# A minibinder against cyanobacterial acylphosphatase, mutant by mutant

An arginine on a helix of acylphosphatase from Cyanobacteriota marks this binding site, with a tyrosine beside it and a glycine-rich loop just before it. Every structure described here is a model, and every gain, loss or tie is calculated rather than measured.

The target sequence: MEQIRAVIHGTVQGVGFRYHTCQTAQQLKVKGFVRNQPDATVEIVAMGTSDQLKALLHWAHQGPVGARVIGVETEPYVGSAHFDGFTIER

The starting binder, 87 residues long: SLASMTIEEVLERWAPLGPDRLREALSELTSDDLGDVLAGFQFRLQTASPAEAAKLSSFKQVAPERLAAAAAERERREGRANGSANQ

Co-folded model of the target and the binder:
Amino acid sequence: MEQIRAVIHGTVQGVGFRYHTCQTAQQLKVKGFVRNQPDATVEIVAMGTSDQLKALLHWAHQGPVGARVIGVETEPYVGSAHFDGFTIER
Amino acid sequence: SLASMTIEEVLERWAPLGPDRLREALSELTSDDLGDVLAGFQFRLQTASPAEAAKLSSFKQVAPERLAAAAAERERREGRANGSANQ
């Protein structure tokens, strides 16, 4: 199991990005959360296998219809907590 | 309260509302939360059986005005009519 933090840049807030991230993560059985940040980015914190996280990040590079993703920054997540599922943080 | 609910809980609770109540509830959302809630209703509608789609009748009635409002705001920012596929 790995834990990552990803920050999504672009036209990514107000377009259903968090909802679609959550649906995708749940289908992949990835745990964690997604939230909007004050700097207009979307933050994803995700826990799963390397393959599950690669699939989630592959989706995040595309985003939902209506989003325009111009960058995805990824780093190991060190603020580990127990996640019971994947949620939208508001 | 709304602040303590997940988007899926919001969708479940708001789907059976009548059109006027649903319109009021949607008007209380921030634009970011509205985007997620609209995405959720549209996803349910796209994947729904006929029985499930019937439960979304208020959303189908209310959604055109919300989609039009979002398109108008984007048009003001960019000087163009909207978009597609904006939900």

That arginine is the target's R18, and its neighbour is Y19. The binder's third helix faces them with D32, D33, D36, A39 and F43, while the backbone of binder residues L2, A3 and M5 hydrogen-bonds to the target's last residue, R90. All mutations are in the binder, and each mutant is built on the parent sequence, meaning the best design so far.

## A63S

A63 sits in a loop and has no lasting contact with the target. The computed call on A63S is that it binds worse. The mutant has no reliable bound position, and the contacts do not explain why. The starting design remains the parent sequence.

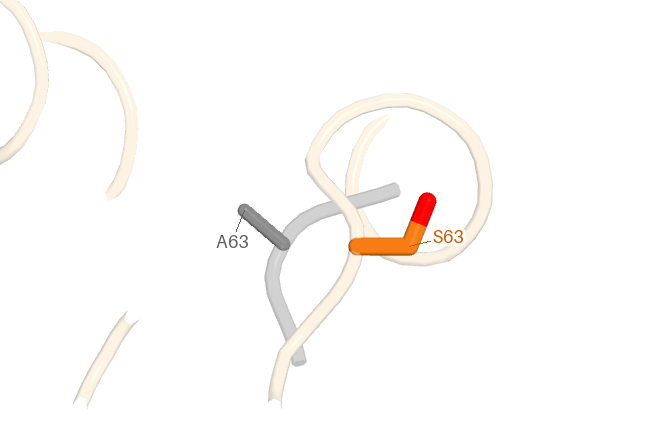
A63S is overlaid on the parent's pose, with the old side chain gray and the new one orange; target residues, blue in these close-ups, are too distant to appear. In every panel, a dashed line is a polar contact in that particular model; some don't hold up in repeat predictions, and the text doesn't count them.

## A39S

A39, on helix 3, rests against the target's Y19. Under A39S, predicted affinity goes down, and the mutation is dropped. The serine cannot be placed with confidence, but a hydroxyl plausibly suits the aromatic ring less well than a plain methyl does.

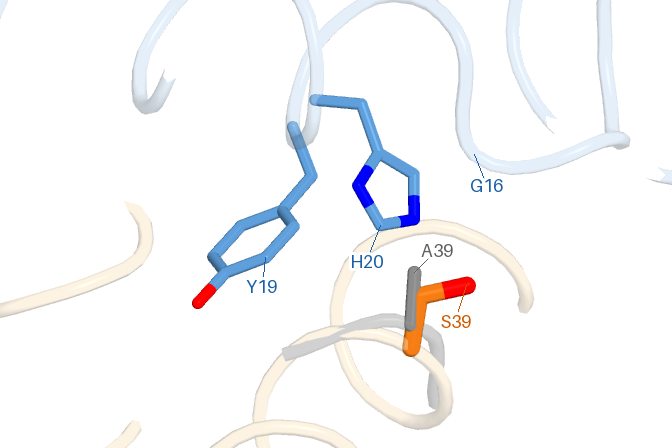
A39S is shown with target residues G16, Y19 and H20.

## I7F and D32Y

I7, on helix 1, touches the target's Y19 and I88. D32 hydrogen-bonds to the target's G14 backbone and N36, and through its own backbone to R18. Our calculations indicate that I7F with D32Y disfavors complex formation, so neither is kept. No dependable complex emerges. Either ring might crowd the interface, and their effects cannot be separated.

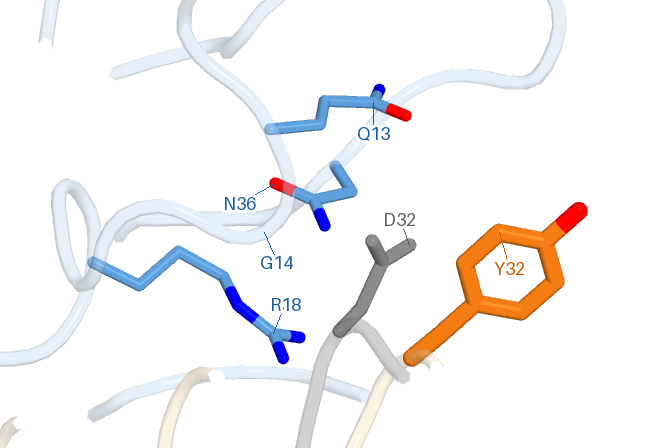
D32Y is overlaid on the parent's pose beside target residues Q13, G14, R18 and N36.

## D32L

Here D32 changes alone, putting leucine where the carboxylate meets the target's G14 and N36. The prediction flags D32L as probably looser than the parent sequence, which stays. The mutant's docking is uncertain. Leucine is branched much like aspartate but cannot accept hydrogen bonds through its side chain, so the loss is probably one of polar chemistry.

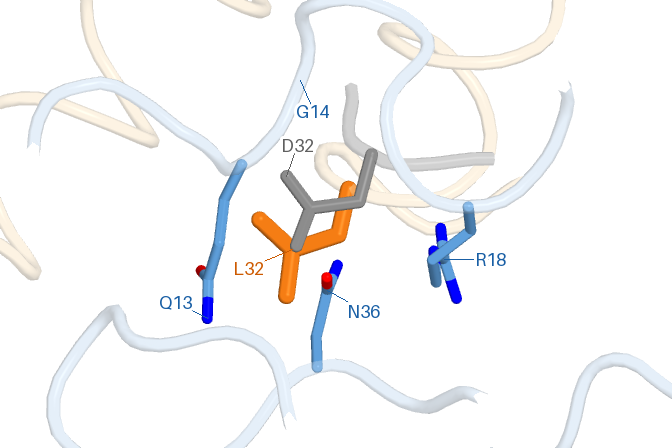
D32L is shown with target residues Q13, G14, R18 and N36.

## V10M and A68R

Neither V10, on helix 1, nor A68, on helix 5, consistently touches the target. Together, V10M and A68R are predicted to strengthen binding greatly, and this mutant becomes the parent sequence.

M10 just grazes the target's R90, while R68 finds no steady partner on the target. Elsewhere, binder D33 now packs against R90, and binder I7 loses its contact with the target's Y19. The longer methionine may help seat R90, but neither mutation can take the credit alone.

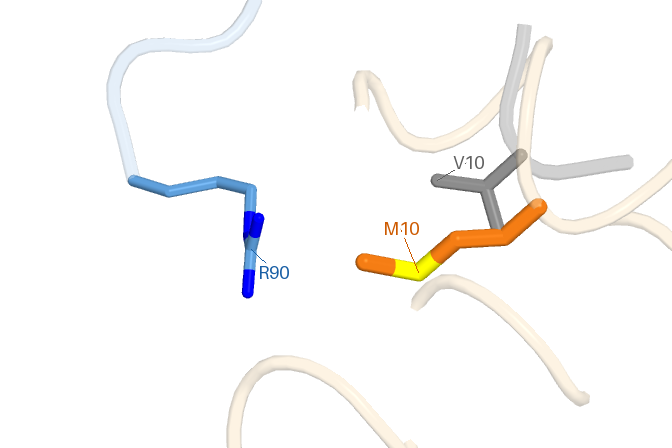
V10M is shown with target residue R90.

## S31V

S31, on helix 3, only brushes the target's G14. Introduced into this binder, S31V is about neutral for modelled binding. Valine makes the same glancing contact, which may be why so little changes. The parent sequence keeps its serine.

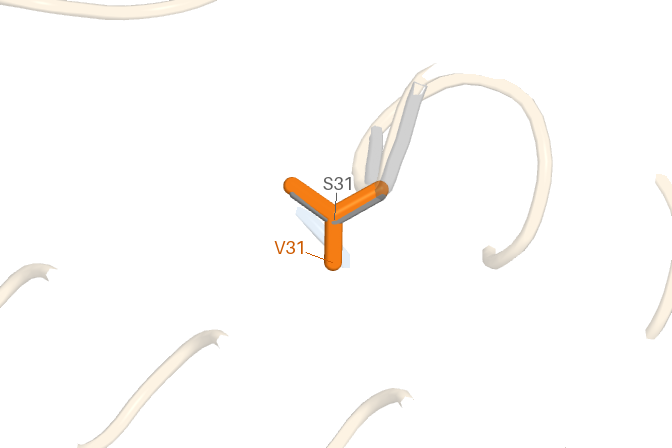
S31V is shown with no target residue near enough to draw.

## I7D

In the current parent sequence, I7 leans on the target's I88. The computed call on I7D is far worse, and isoleucine stays. The mutant finds no convincing placement. Aspartate likely gives up a hydrophobic contact and puts a charge against a nonpolar side chain.

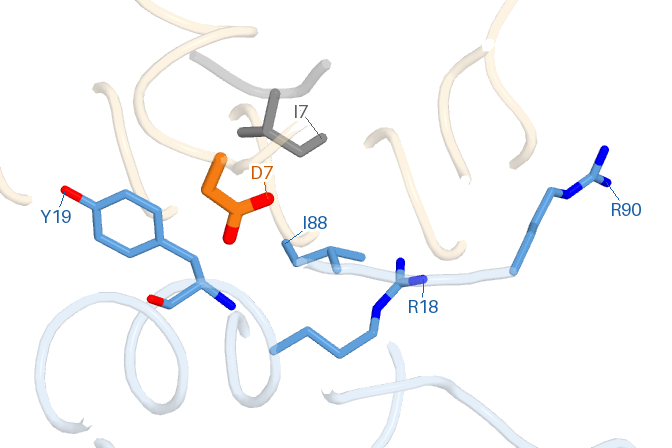
I7D is shown with target residues R18, Y19, I88 and R90.

## D32L and A39L

D32 bonds to the target's G14, R18 and N36, and A39 lies against the target's Y19. Under D32L with A39L, predicted affinity falls steeply, and both are discarded. The bound arrangement is unresolved. D32L already fares poorly alone in the starting design, so we cannot tell whether position 39 tolerates leucine.

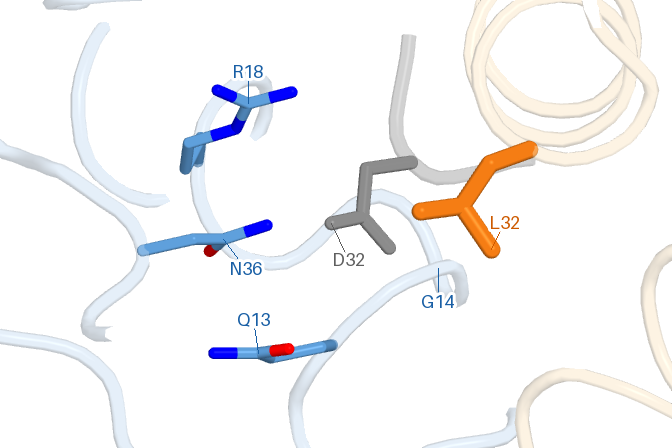
D32L is overlaid on the parent's pose near target residues Q13, G14, R18 and N36.

## A3I

A3, in the N-terminal loop, hydrogen-bonds through its backbone to the target's R90. Our calculations indicate that A3I strongly disfavors the complex, so alanine stays. No trustworthy pose results. Isoleucine has the same backbone atoms, so its bulky, β-branched side chain may keep the loop from presenting them to R90.

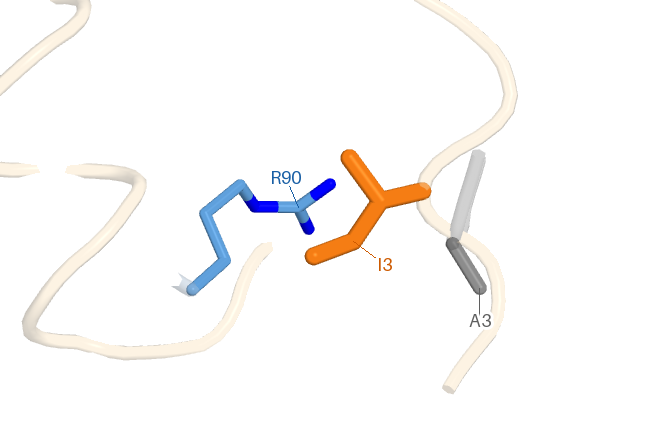
A3I is overlaid on the parent's pose next to target residue R90.

## A63S in the M10, R68 background

Loop residue A63 still has no stable contact with the target. This time the prediction flags A63S as probably tighter than the parent sequence, and it is carried forward.

S63 does not engage the target either, and binder R74 loses a packing contact with the target's V15. Neither observation explains the gain. The same mutation is unfavorable in the starting design, so its computed effect appears to depend on the background.

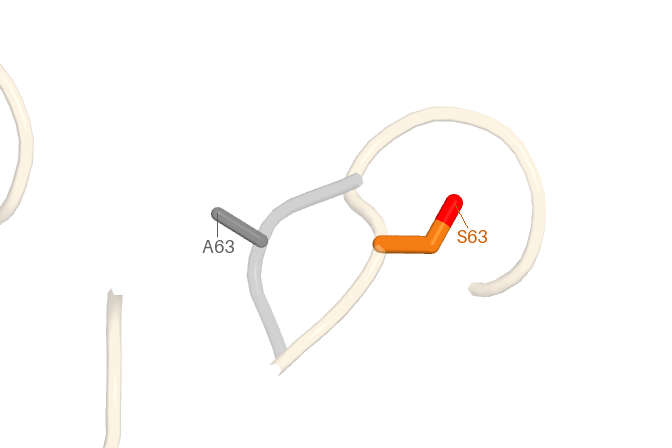
A63S is shown with no target residue within drawing distance.

## D33A

D33 forms salt bridges with the target's R18 and R90 and also packs against the latter. D33A is predicted to weaken binding severely and is not kept. The model no longer settles on a complex, presumably because a methyl leaves the neighbouring arginines without the negative charge they share.

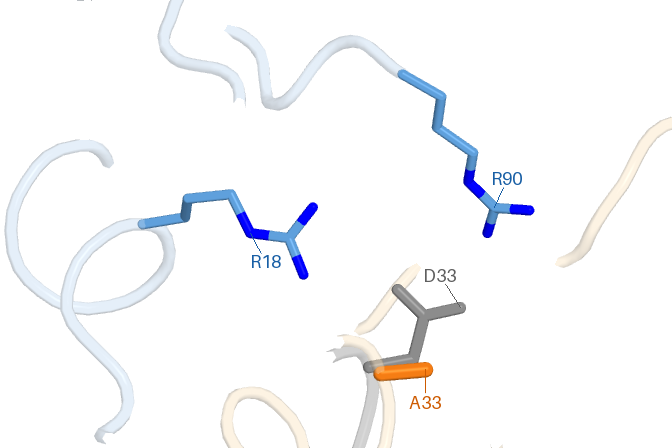
D33A is shown with target residues R18 and R90.

## D36V

D36 nestles against the target's R18 and Y19, forming a salt bridge with the arginine and a hydrogen bond with the tyrosine's backbone. Introduced into this binder, D36V is a major setback for predicted binding, and aspartate stays. The valine's contacts are undetermined. It might preserve some packing, but its side chain can replace neither polar interaction, which is the likely cost.

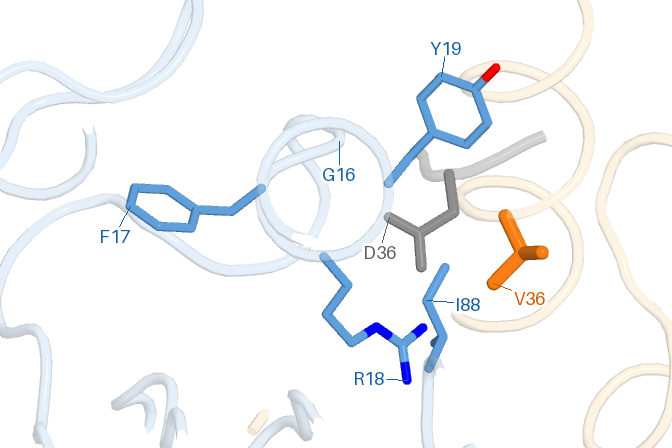
D36V is overlaid on the parent's pose among target residues G16, F17, R18, Y19 and I88.

## S4A and M10V

S4, in the N-terminal loop, has no persistent target contact, and M10 lightly touches the target's R90. For S4A with M10V, the computed call is far worse, leaving the parent sequence as it is. The mutant cannot be docked reliably. R68 is still present, which hints that methionine matters in the earlier gain, but S4A could also be responsible for this loss.

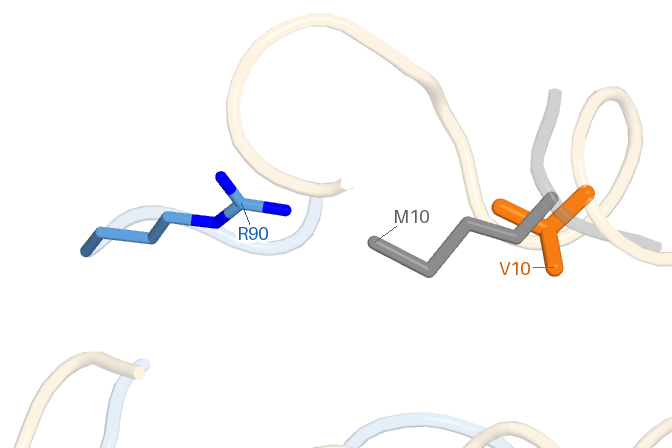
M10V is shown with target residue R90.

## S31V in the S63 background

S31 still sits at the very edge of contact with the target's G14. Under S31V, predicted affinity now goes up, and valine joins the parent sequence.

V31 only skims G14, as before, but binder I7 gains packing against the target's R90. A small shift in how the binder sits may be the reason. Since the mutation is neutral before A63S, this is weak evidence for any general preference for valine here.

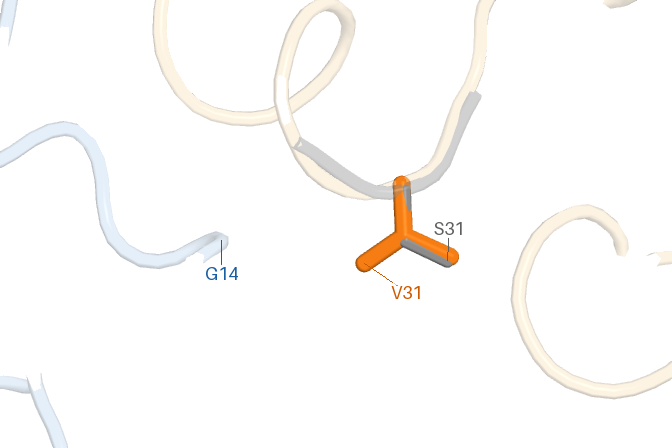
S31V is shown with target residue G14.

## D33Y and F43S

D33 pairs with the target's R18 and R90, and F43, farther along helix 3, contacts the target's Y19. Our calculations indicate that D33Y with F43S heavily disfavors association, and the pair is dropped. There is no well-defined complex to inspect. Losing the charge could be enough, judging by D33A, so the contribution of F43 remains open.

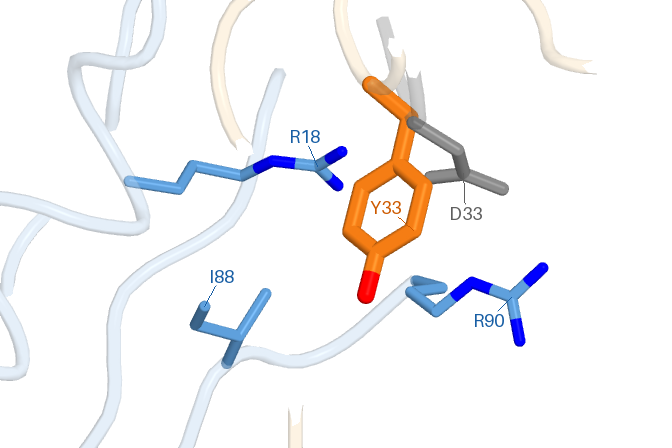
D33Y is overlaid on the parent's pose with target residues R18, I88 and R90.

## D33P

This mutant puts proline in place of the same aspartate, the partner of the target's R18 and R90. The prediction flags D33P as probably much looser than the parent sequence, which is retained. Its position on the target is unclear. Proline may distort helix 3, but the missing carboxylate is what all the replacements at this position have in common.

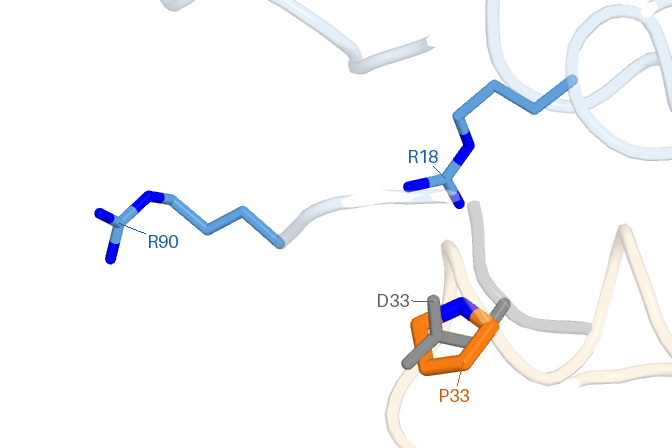
D33P is shown with target residues R18 and R90.

## D36M and G40V

D36 holds the target's R18 and Y19, while G40, a helical turn later, scarcely reaches Y19. Together, D36M and G40V are expected to weaken binding sharply, and neither is kept. The modelling yields no firm binding mode. Methionine removes the charge, as D36V does, and valine at position 40 may crowd the tyrosine, but this mutant isolates neither effect.

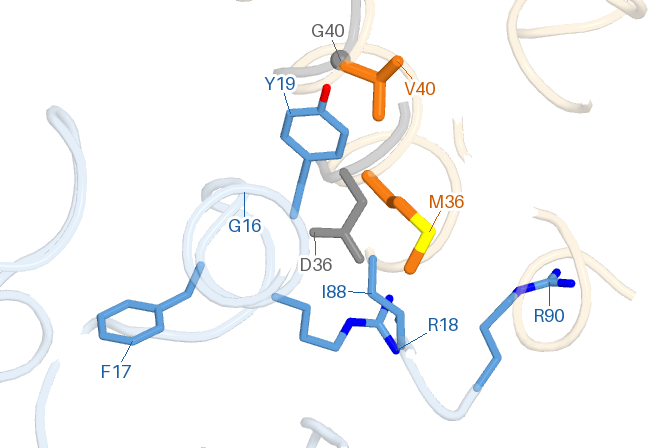
D36M and G40V are overlaid on the parent's pose with target residues G16, F17, R18, Y19, I88 and R90.

## The design with V10M, S31V, A63S and A68R

The best design of the series: SLASMTIEEMLERWAPLGPDRLREALSELTVDDLGDVLAGFQFRLQTASPAEAAKLSSFKQVSPERLRAAAAERERREGRANGSANQ

It is predicted to bind far better than the starting design, and its interface is modelled with confidence.

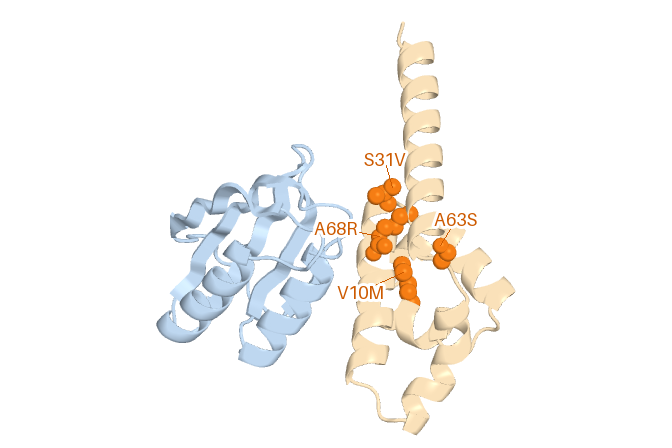
The whole final complex is shown with the target pale blue, the binder pale orange and the side chains that differ from the start as orange spheres.

## What this target wants from a binder

Above all, the predictions favor aspartates on helix 3. D32 hydrogen-bonds to the target's G14 and N36, D33 bridges its R18 and R90, and D36 engages its R18 and the Y19 backbone. Every mutant replacing one of them fares worse, so nonpolar residues, aromatics and proline are best avoided there.

Against the target's Y19, the models prefer alanine to serine at binder position 39. They also retain G40 and F43, although neither is tested alone. By the target's I88 and R90, they favor hydrophobic isoleucine over aspartate at binder position 7, and small alanine over isoleucine at position 3, where the backbone makes the contact.

Finally, the predictions favor binder residues M10, V31, S63 and R68 in combination. These touch the target faintly or have no steady contact at all, and the effects of V31 and S63 vary with the background, so each deserves retesting in another binder.